# Side-chain preferences of a nanobody against a Mucilaginibacter peptidylprolyl isomerase

Target, a peptidylprolyl isomerase from Mucilaginibacter: MEVAANTVVAIRYVMKNGQGEVLEDIMDKPPVEYLHGSGDILPGLEKGLDGLPAGFSKLIKFTIDDNSQETYFINVKIDSIRAATPAEIERGKPEPKHADNSCGPGCRC

Starting nanobody (VHH): QLQLVESGGGLVQAGGSMRLSCAASRNIVFLIVGWHRQAPGKQRELVAKIFLGITEYADSVKGRFTISRDNTKNTVYLQMNSLKVEDTAVYYCAAVRGKGTDDYWGQGTQVTVSS

In silico complex, binder last:
Amino acid sequence: MEVAANTVVAIRYVMKNGQGEVLEDIMDKPPVEYLHGSGDILPGLEKGLDGLPAGFSKLIKFTIDDNSQETYFINVKIDSIRAATPAEIERGKPEPKHADNSCGPGCRC
Amino acid sequence: QLQLVESGGGLVQAGGSMRLSCAASRNIVFLIVGWHRQAPGKQRELVAKIFLGITEYADSVKGRFTISRDNTKNTVYLQMNSLKVEDTAVYYCAAVRGKGTDDYWGQGTQVTVSS
């Protein structure tokens, strides 16, 4: 399975600035999941990861915005890919009352 | 539809500390997430932003405010120390998808710093 629209992708990464300083490294931590094709990640990063198979790594060079003179590098490893559930594809409904009317101590909404 | 909900605001005395939270309904790790504020009669201004391990701050808050992210809770925090009366504003969490009109905004949380 490859990274595609409506897949949940788990990744690990190392991020560096243009001087080679590591700004963030989660290669030895739990991976971060995102829904591909949702529009909830930067378009350049999403495009760079599109079509990659699990186990593949890619170095992506980017800038934060047009006004930034700084260039950053992120080396991304695709840990796993799974099909999104119908609920995940719907992008969730508005959090109905969980954020406003917490369901009590220890409840995660 | 990404939703952002701010919390943690309130009344605090000058010199005090407060932490704001921005809870996201979806993973925001790969978005530029920022805190903005709008004081009465002023334009909204960027306070701090974070993208992965990259942070930037407005000059007026450098050394006093710290932005951070908890990937497991899809939450971005703004730790505000050494608060001043001029920090009084409505604080908004925003997530930027890129250039254009597709930014996501929270409803805002009031921060009031009394002398």

The site combines target strands bearing Ile11, Tyr13, Met15, Val32, Tyr34 and Phe62 with loops bearing Ile41, Leu42 and Ile64. The acidic Glu24, Asp40 and Asp65 accompany this largely hydrophobic surface, which the nanobody meets mainly through CDR1 and CDR2. Numbering is sequential along each chain and follows no antibody scheme. However plausible, the structures and binding effects described here are computed, not measured.

## CDR1 and CDR2 at the target's strands

The first variant is Phe30Leu + Glu56Arg. In the starting binder, Phe30 lies against target Ile11, Tyr13, Val32, Tyr34 and Ile41, while Glu56 grazes Ile64. Predicted affinity increases sharply, and this variant becomes the incumbent, the best design so far and the base for further mutations. Leu30 exchanges target Tyr13 for Leu45 and keeps a backbone hydrogen bond with Leu42, while Arg56 contacts Ile64 and forms a salt bridge with Asp65. Better fit and complementary charge may both contribute.

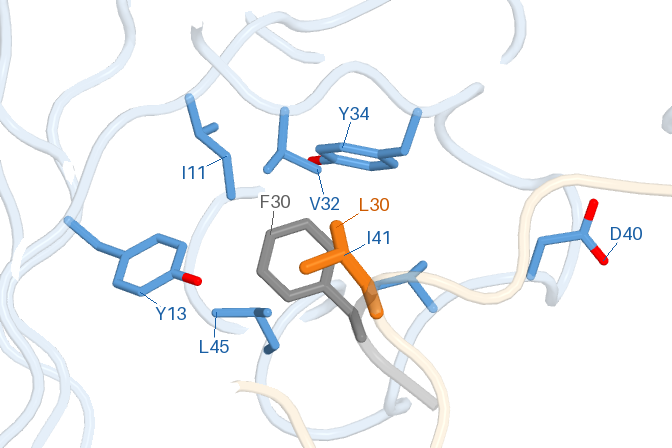
Phe30Leu beside target Ile11, Tyr34 and Ile41, with the old side chain gray, the new one orange and target residues blue. In every panel, a dashed line is a polar contact in that particular model; a bond that most other predictions lack is treated as absent in the text.

Leu52Met alters a CDR2 residue that rests on target Tyr13 and Met15. Predicted affinity is much lower. Met52 keeps both partners and adds target Ile74, so the contacts do not explain the loss, although ordering a more flexible side chain may carry a cost.

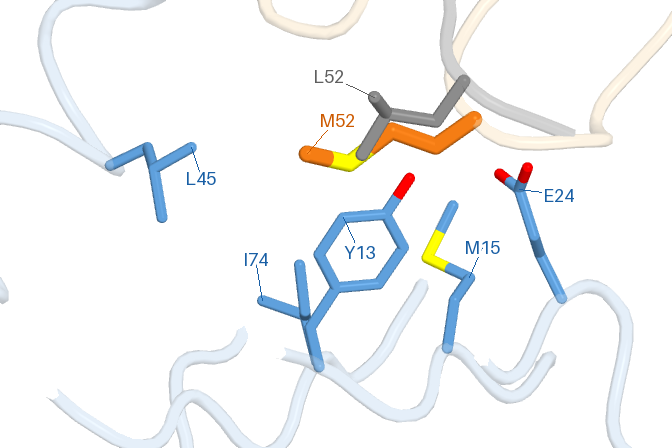
Leu52Met near target Tyr13, Met15 and Ile74.

Leu52Phe + Arg97Trp replaces the same leucine and a CDR3 arginine that lies on target Pro43. The variant underperforms in silico. Phe52 additionally reaches target Ile41, Leu42, Leu45 and Ile74, and Trp97 moves to Asp40 and Lys93. The pose shifts and CDR1 loses polar links to target Asp40 and Glu33, suggesting that the added bulk is accommodated at that loop's expense.

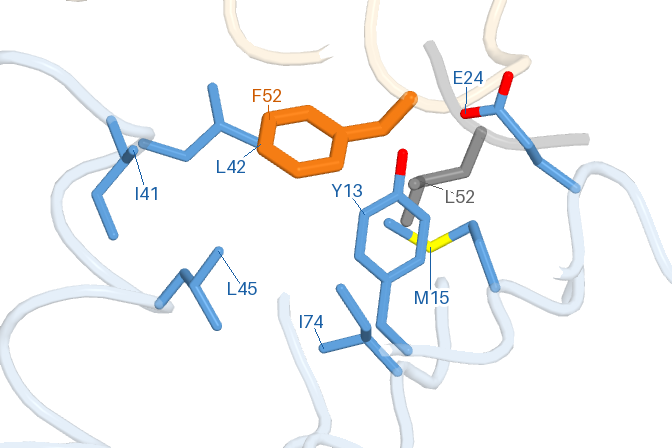
Leu52Phe among target Tyr13, Met15, Leu42 and Ile74.

In Phe51Ile + Arg97Lys, the binder gives up a ring touching target Leu42, Phe62 and Ile64, along with the arginine on Pro43. Predicted affinity decreases steeply. Ile51 misses target Phe62, Lys97 meets Gly39, and the shifted pose breaks the backbone bond from binder Leu30 to target Leu42. Lost aromatic packing is a possible cause, but the mutations are not separated.

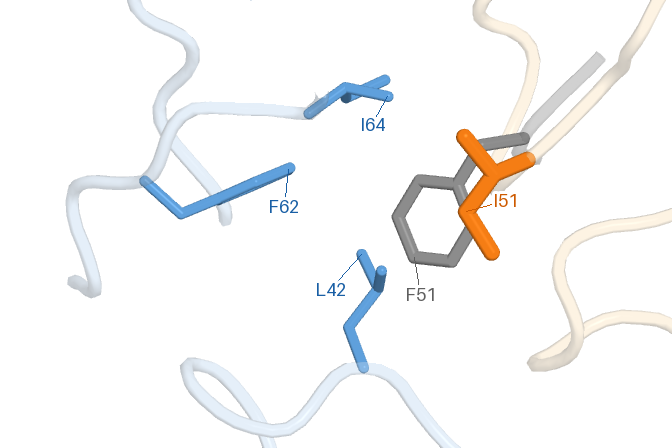
Phe51Ile beside target Leu42, Phe62 and Ile64.

Leu30Phe + Arg56Glu + Asp102Pro changes the leucine in the hydrophobic patch, the arginine paired with target Asp65, and a CDR3 residue with no stable contact. Predicted affinity is far lower, and the model cannot place the binder reliably. Undoing the first two mutations probably contributes, and proline may also constrain CDR3.

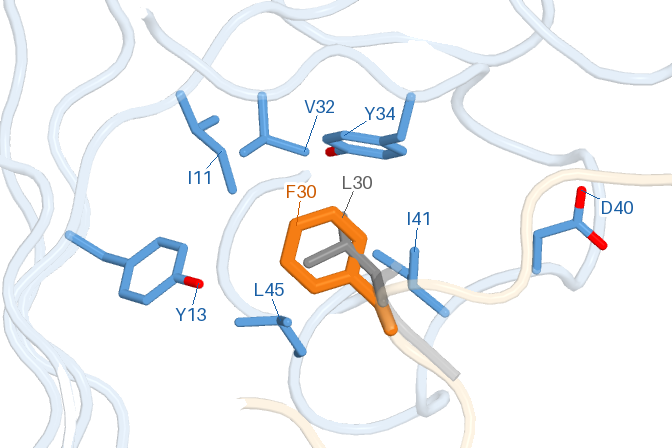
Leu30Phe with target Ile11, Tyr13, Tyr34 and Ile41.

## The Asp40 loop and its surroundings

Binder Arg26 forms a salt bridge with target Asp40 and a hydrogen bond to the Arg91 backbone. With Arg26Tyr, predicted affinity decreases. Tyr26 lies against target Asp40 and Lys93 but makes neither polar link, which suggests that packing is a poor substitute for them.

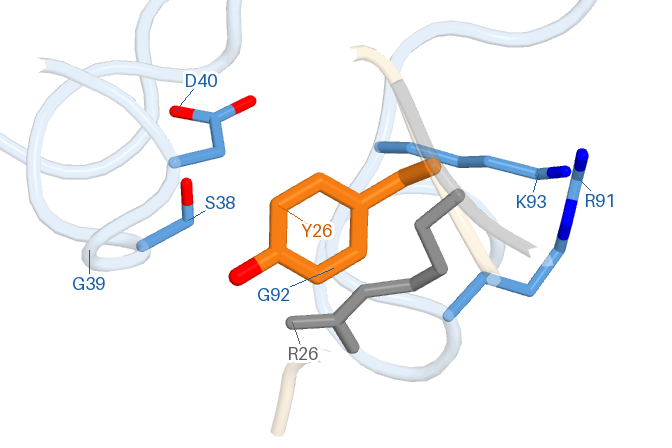
Arg26Tyr near target Asp40, Arg91 and Lys93.

Leu31Tyr + Arg97Ile replaces a leucine touching target Asp40 and Ile41 and the arginine beside Pro43. The variant underperforms the incumbent by a wide margin in silico. No dependable pose emerges, so neither crowding by tyrosine nor loss of the arginine can be singled out.

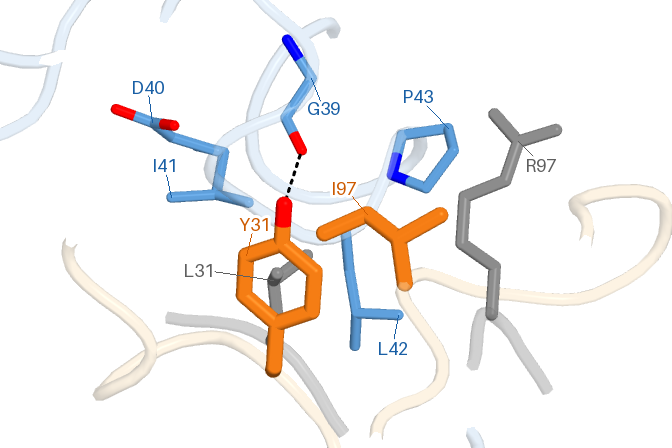
Leu31Tyr + Arg97Ile along target Gly39 to Pro43.

Val29Ile + Leu30Arg + Leu52Val alters residues that cover, respectively, target Val32, the patch around Ile11, and Tyr13 with Met15. Predicted affinity decreases greatly. The binder docks differently: Ile29 and Arg30 meet target Ile64, Arg30 also bonds with Asp65 and Ser68, and Val52 takes over the backbone bond to Leu42. The cost of burying a charge at position 30 could drive this rearrangement.

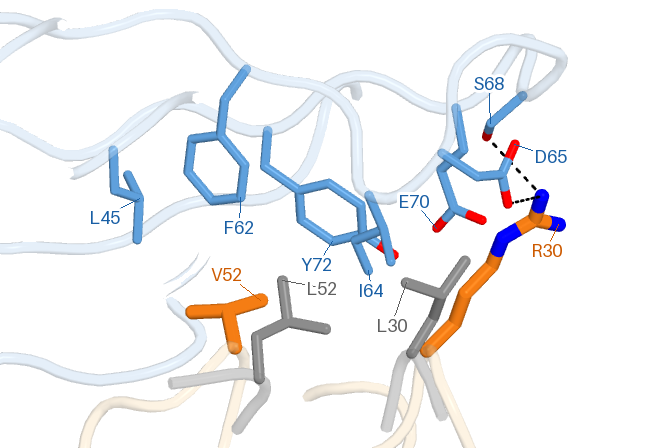
Leu30Arg + Leu52Val near target Leu45, Ile64, Asp65 and Ser68, with the incumbent laid onto the variant's pose.

Arg97Pro changes only the residue resting on target Pro43. Predicted affinity is much lower. Pro97 merely brushes target Gly39 and Ile41 to Pro43, while CDR1 loses its hydrogen bond to Glu33 and its contact with Ile11. Proline's restricted backbone may reshape CDR3 and disturb CDR1 in turn.

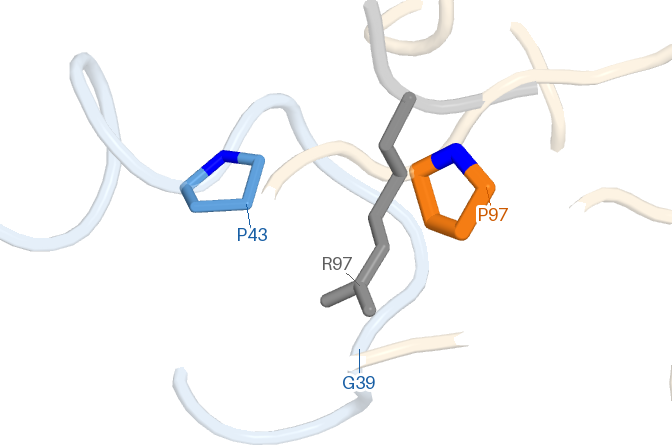
Arg97Pro beside target Gly39 and Pro43.

## The hydrophobic center and Glu24

Leu30Trp + Lys49Met + Leu52Val replaces both leucines on the target's strands and a lysine that bonds with target Asp65 and the Ile64 backbone. The variant underperforms in silico. In a shifted pose, Trp30 reaches target Ile74 but lacks the Leu42 backbone bond, Met49 only grazes Ile64, and Val52 retains Tyr13 and Met15. Both the bulky ring and the lost polar links are plausible causes.

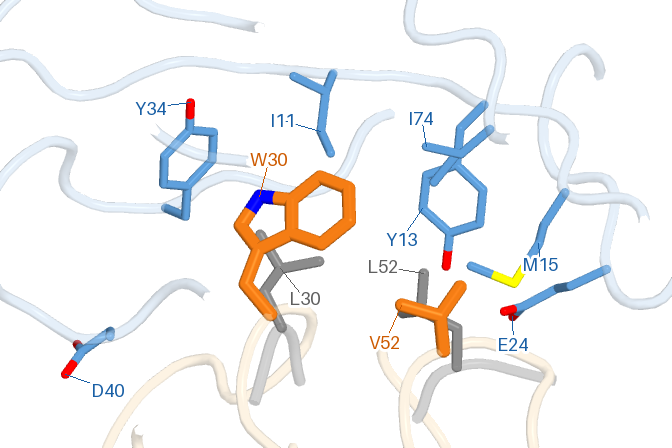
Leu30Trp + Leu52Val among target Ile11, Tyr13, Met15 and Ile74.

Leu31Asp puts a carboxylate where leucine touches target Asp40 and Ile41. Predicted affinity decreases. Asp31 holds no stable contact and the pose shifts, costing binder Leu30 its backbone bond and binder Ile32 its packing on target Leu42 and Ile64. Repulsion from Asp40 and lost hydrophobic contact are likely reasons.

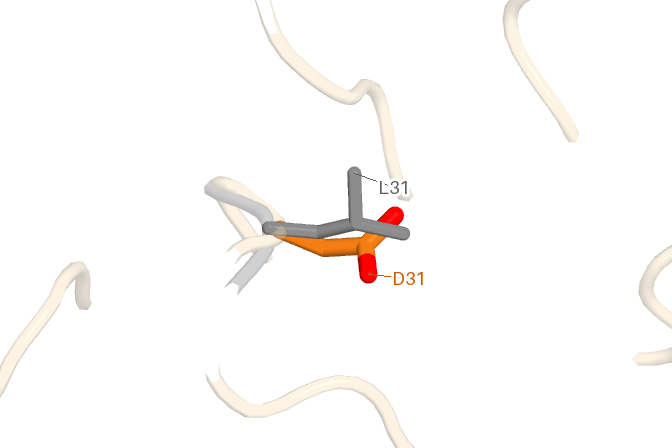
Leu31Asp, with the incumbent laid onto the variant's pose and no target residue near enough to draw.

Leu52Arg + Gly98Tyr changes the leucine on target Tyr13 and Met15 and a glycine with no steady partner. Predicted affinity is essentially unchanged, and the incumbent stays. Arg52 hydrogen-bonds to target Tyr13 and forms a salt bridge with Glu24, while Tyr98 skims Pro43. The new polar links may offset lost packing, so position 52 need not be strictly hydrophobic.

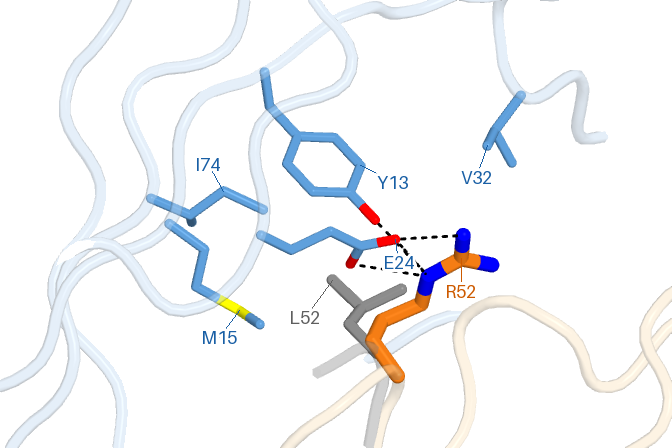
Leu52Arg near target Tyr13, Met15 and Glu24.

Arg26Lys + Leu30Phe + Leu31Gly alters CDR1 where it meets target Asp40, Arg91 and the patch around Ile41. Predicted affinity is far lower, and the binding orientation is uncertain. Glycine removes a packing side chain and may loosen the loop, but its share of the loss is unknown.

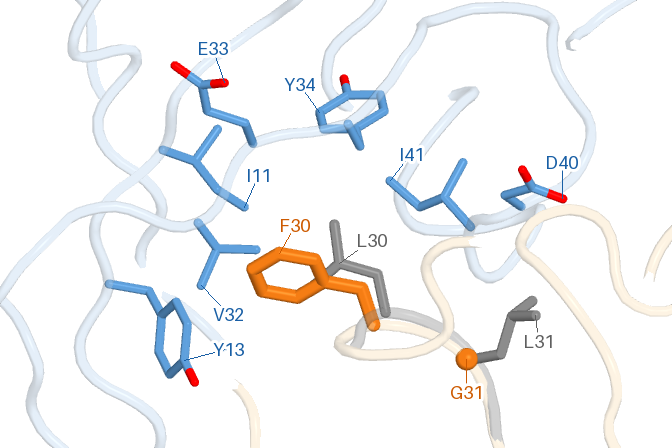
Leu30Phe + Leu31Gly near target Tyr34, Asp40 and Ile41, with the variant laid onto the incumbent's pose.

## CDR2 from Glu24 to Asp65

Gly53Ala + Arg56Tyr + Gly98Asp replaces a glycine whose backbone bonds to target Glu24, the arginine on Ile64 and Asp65, and the unengaged CDR3 glycine. The variant outperforms in silico and becomes the incumbent. Ala53 keeps the bond and adds packing on target Glu24, Tyr56 lies against Asp65 and Ser68, and Asp98 touches Pro43. Together these contacts appear to outweigh the lost salt bridge.

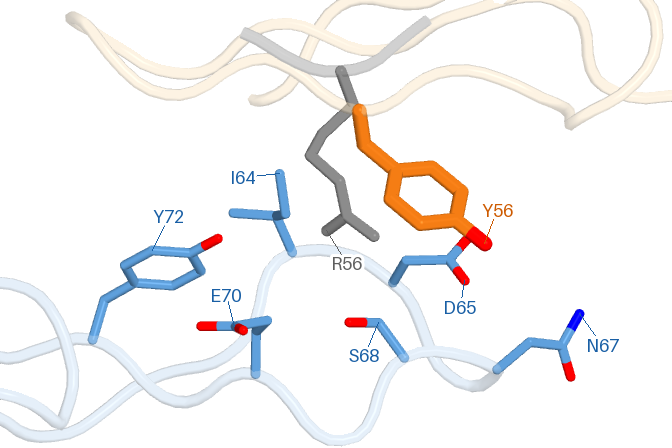
Arg56Tyr beside target Ile64, Asp65 and Ser68.

Leu52Trp + Tyr56Thr enlarges the residue on target Tyr13 and Met15 and shrinks the one on Asp65 and Ser68. Predicted affinity decreases sharply. Tryptophan may be too large here, though without a reliable pose this remains conjecture.

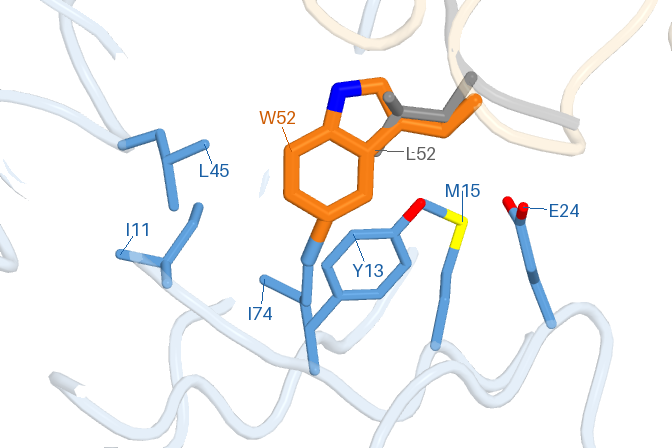
Leu52Trp with target Tyr13, Met15 and Ile74.

Phe51Trp + Leu52Asn changes neighbors that together cover target Leu42, Phe62, Ile64, Tyr13 and Met15. The pair underperforms heavily in silico, again without a trustworthy pose. Crowding at position 51 or an unsatisfied polar group at 52 could be responsible.

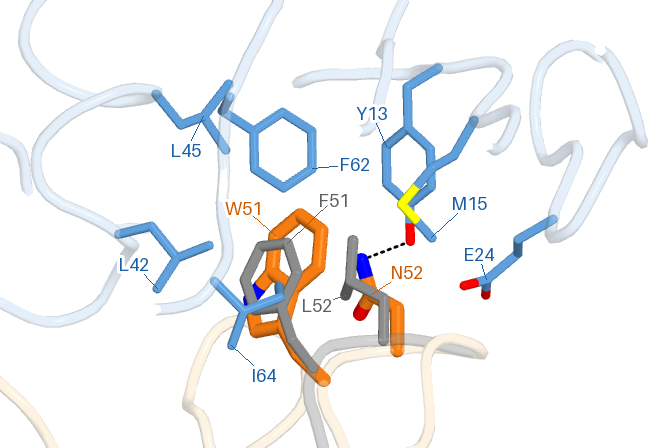
Phe51Trp + Leu52Asn near target Tyr13, Met15, Leu42 and Phe62.

Tyr56Arg returns arginine to the position where tyrosine contacts target Asp65 and Ser68. Predicted affinity is higher, and the mutation is carried forward. Arg56 now forms salt bridges with target Asp65 and Glu70 and a hydrogen bond to Tyr72, consistent with this acidic loop preferring a cation. The earlier three-mutation gain therefore probably comes from Gly53Ala, Gly98Asp or both.

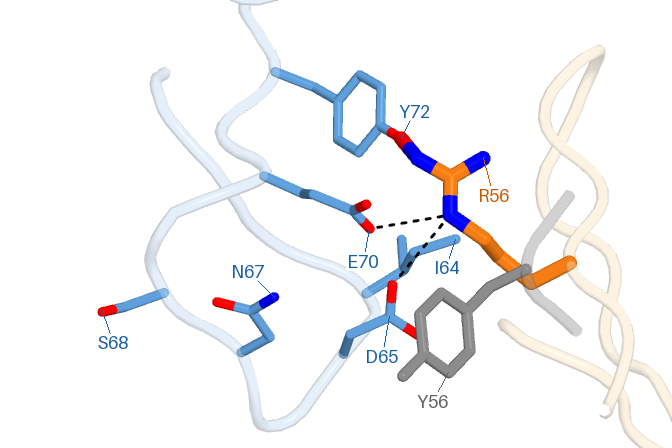
Tyr56Arg beside target Asp65, Glu70 and Tyr72.

## CDR1 at the Ile11 patch

Leu30Phe, on its own, replaces the leucine touching target Ile11, Val32, Tyr34 and Ile41. Predicted affinity decreases. Phe30 keeps the backbone bond to target Leu42 and adds Tyr13 and Leu45, but binder Val29 loses target Val32. The ring may touch more of the target while seating the loop less well.

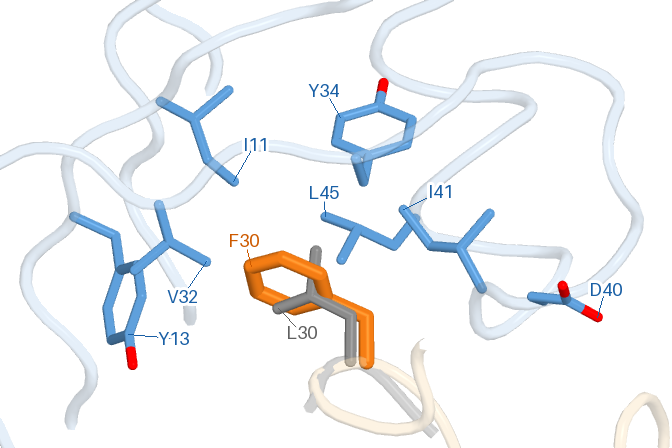
Leu30Phe among target Ile11, Tyr13, Val32 and Leu45.

## The interface as a whole

The best design carries Phe30Leu + Gly53Ala + Glu56Arg + Gly98Asp. Its interface is modelled with confidence, and its predicted affinity is far higher than that of the starting nanobody.

Best design: QLQLVESGGGLVQAGGSMRLSCAASRNIVLLIVGWHRQAPGKQRELVAKIFLAITRYADSVKGRFTISRDNTKNTVYLQMNSLKVEDTAVYYCAAVRDKGTDDYWGQGTQVTVSS

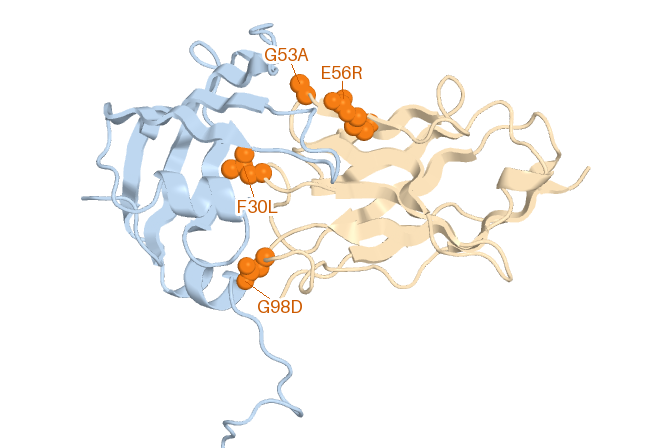
The whole complex, with the target pale blue, the binder pale orange and side chains that differ from the start as orange spheres.

The predictions favor a hydrophobic center built from CDR1 and CDR2. Leucine suits binder position 30, where it covers the target's Ile11 patch and preserves the Leu42 backbone bond, and position 31, beside Asp40 and Ile41. Phenylalanine at 51 reaches target Phe62, and leucine at 52 covers Tyr13 and Met15, although arginine there is tolerated alongside Gly98Tyr. Binder Val29, Ile32 and Ile54 complete the packing.

Around this center, the predictions favor arginine at 26 facing target Asp40 and at 56 facing Asp65 and Glu70, with binder Lys49 also engaging Asp65. Ala53 and Asp98 are supported only as a pair. The predictions argue against aspartate at 31, methionine at 52, proline at 97 and phenylalanine at 30, and every variant with an aromatic ring at 52 also ranks lower. Extra contacts from one side chain do not by themselves raise predicted affinity, particularly when its neighbors lose theirs.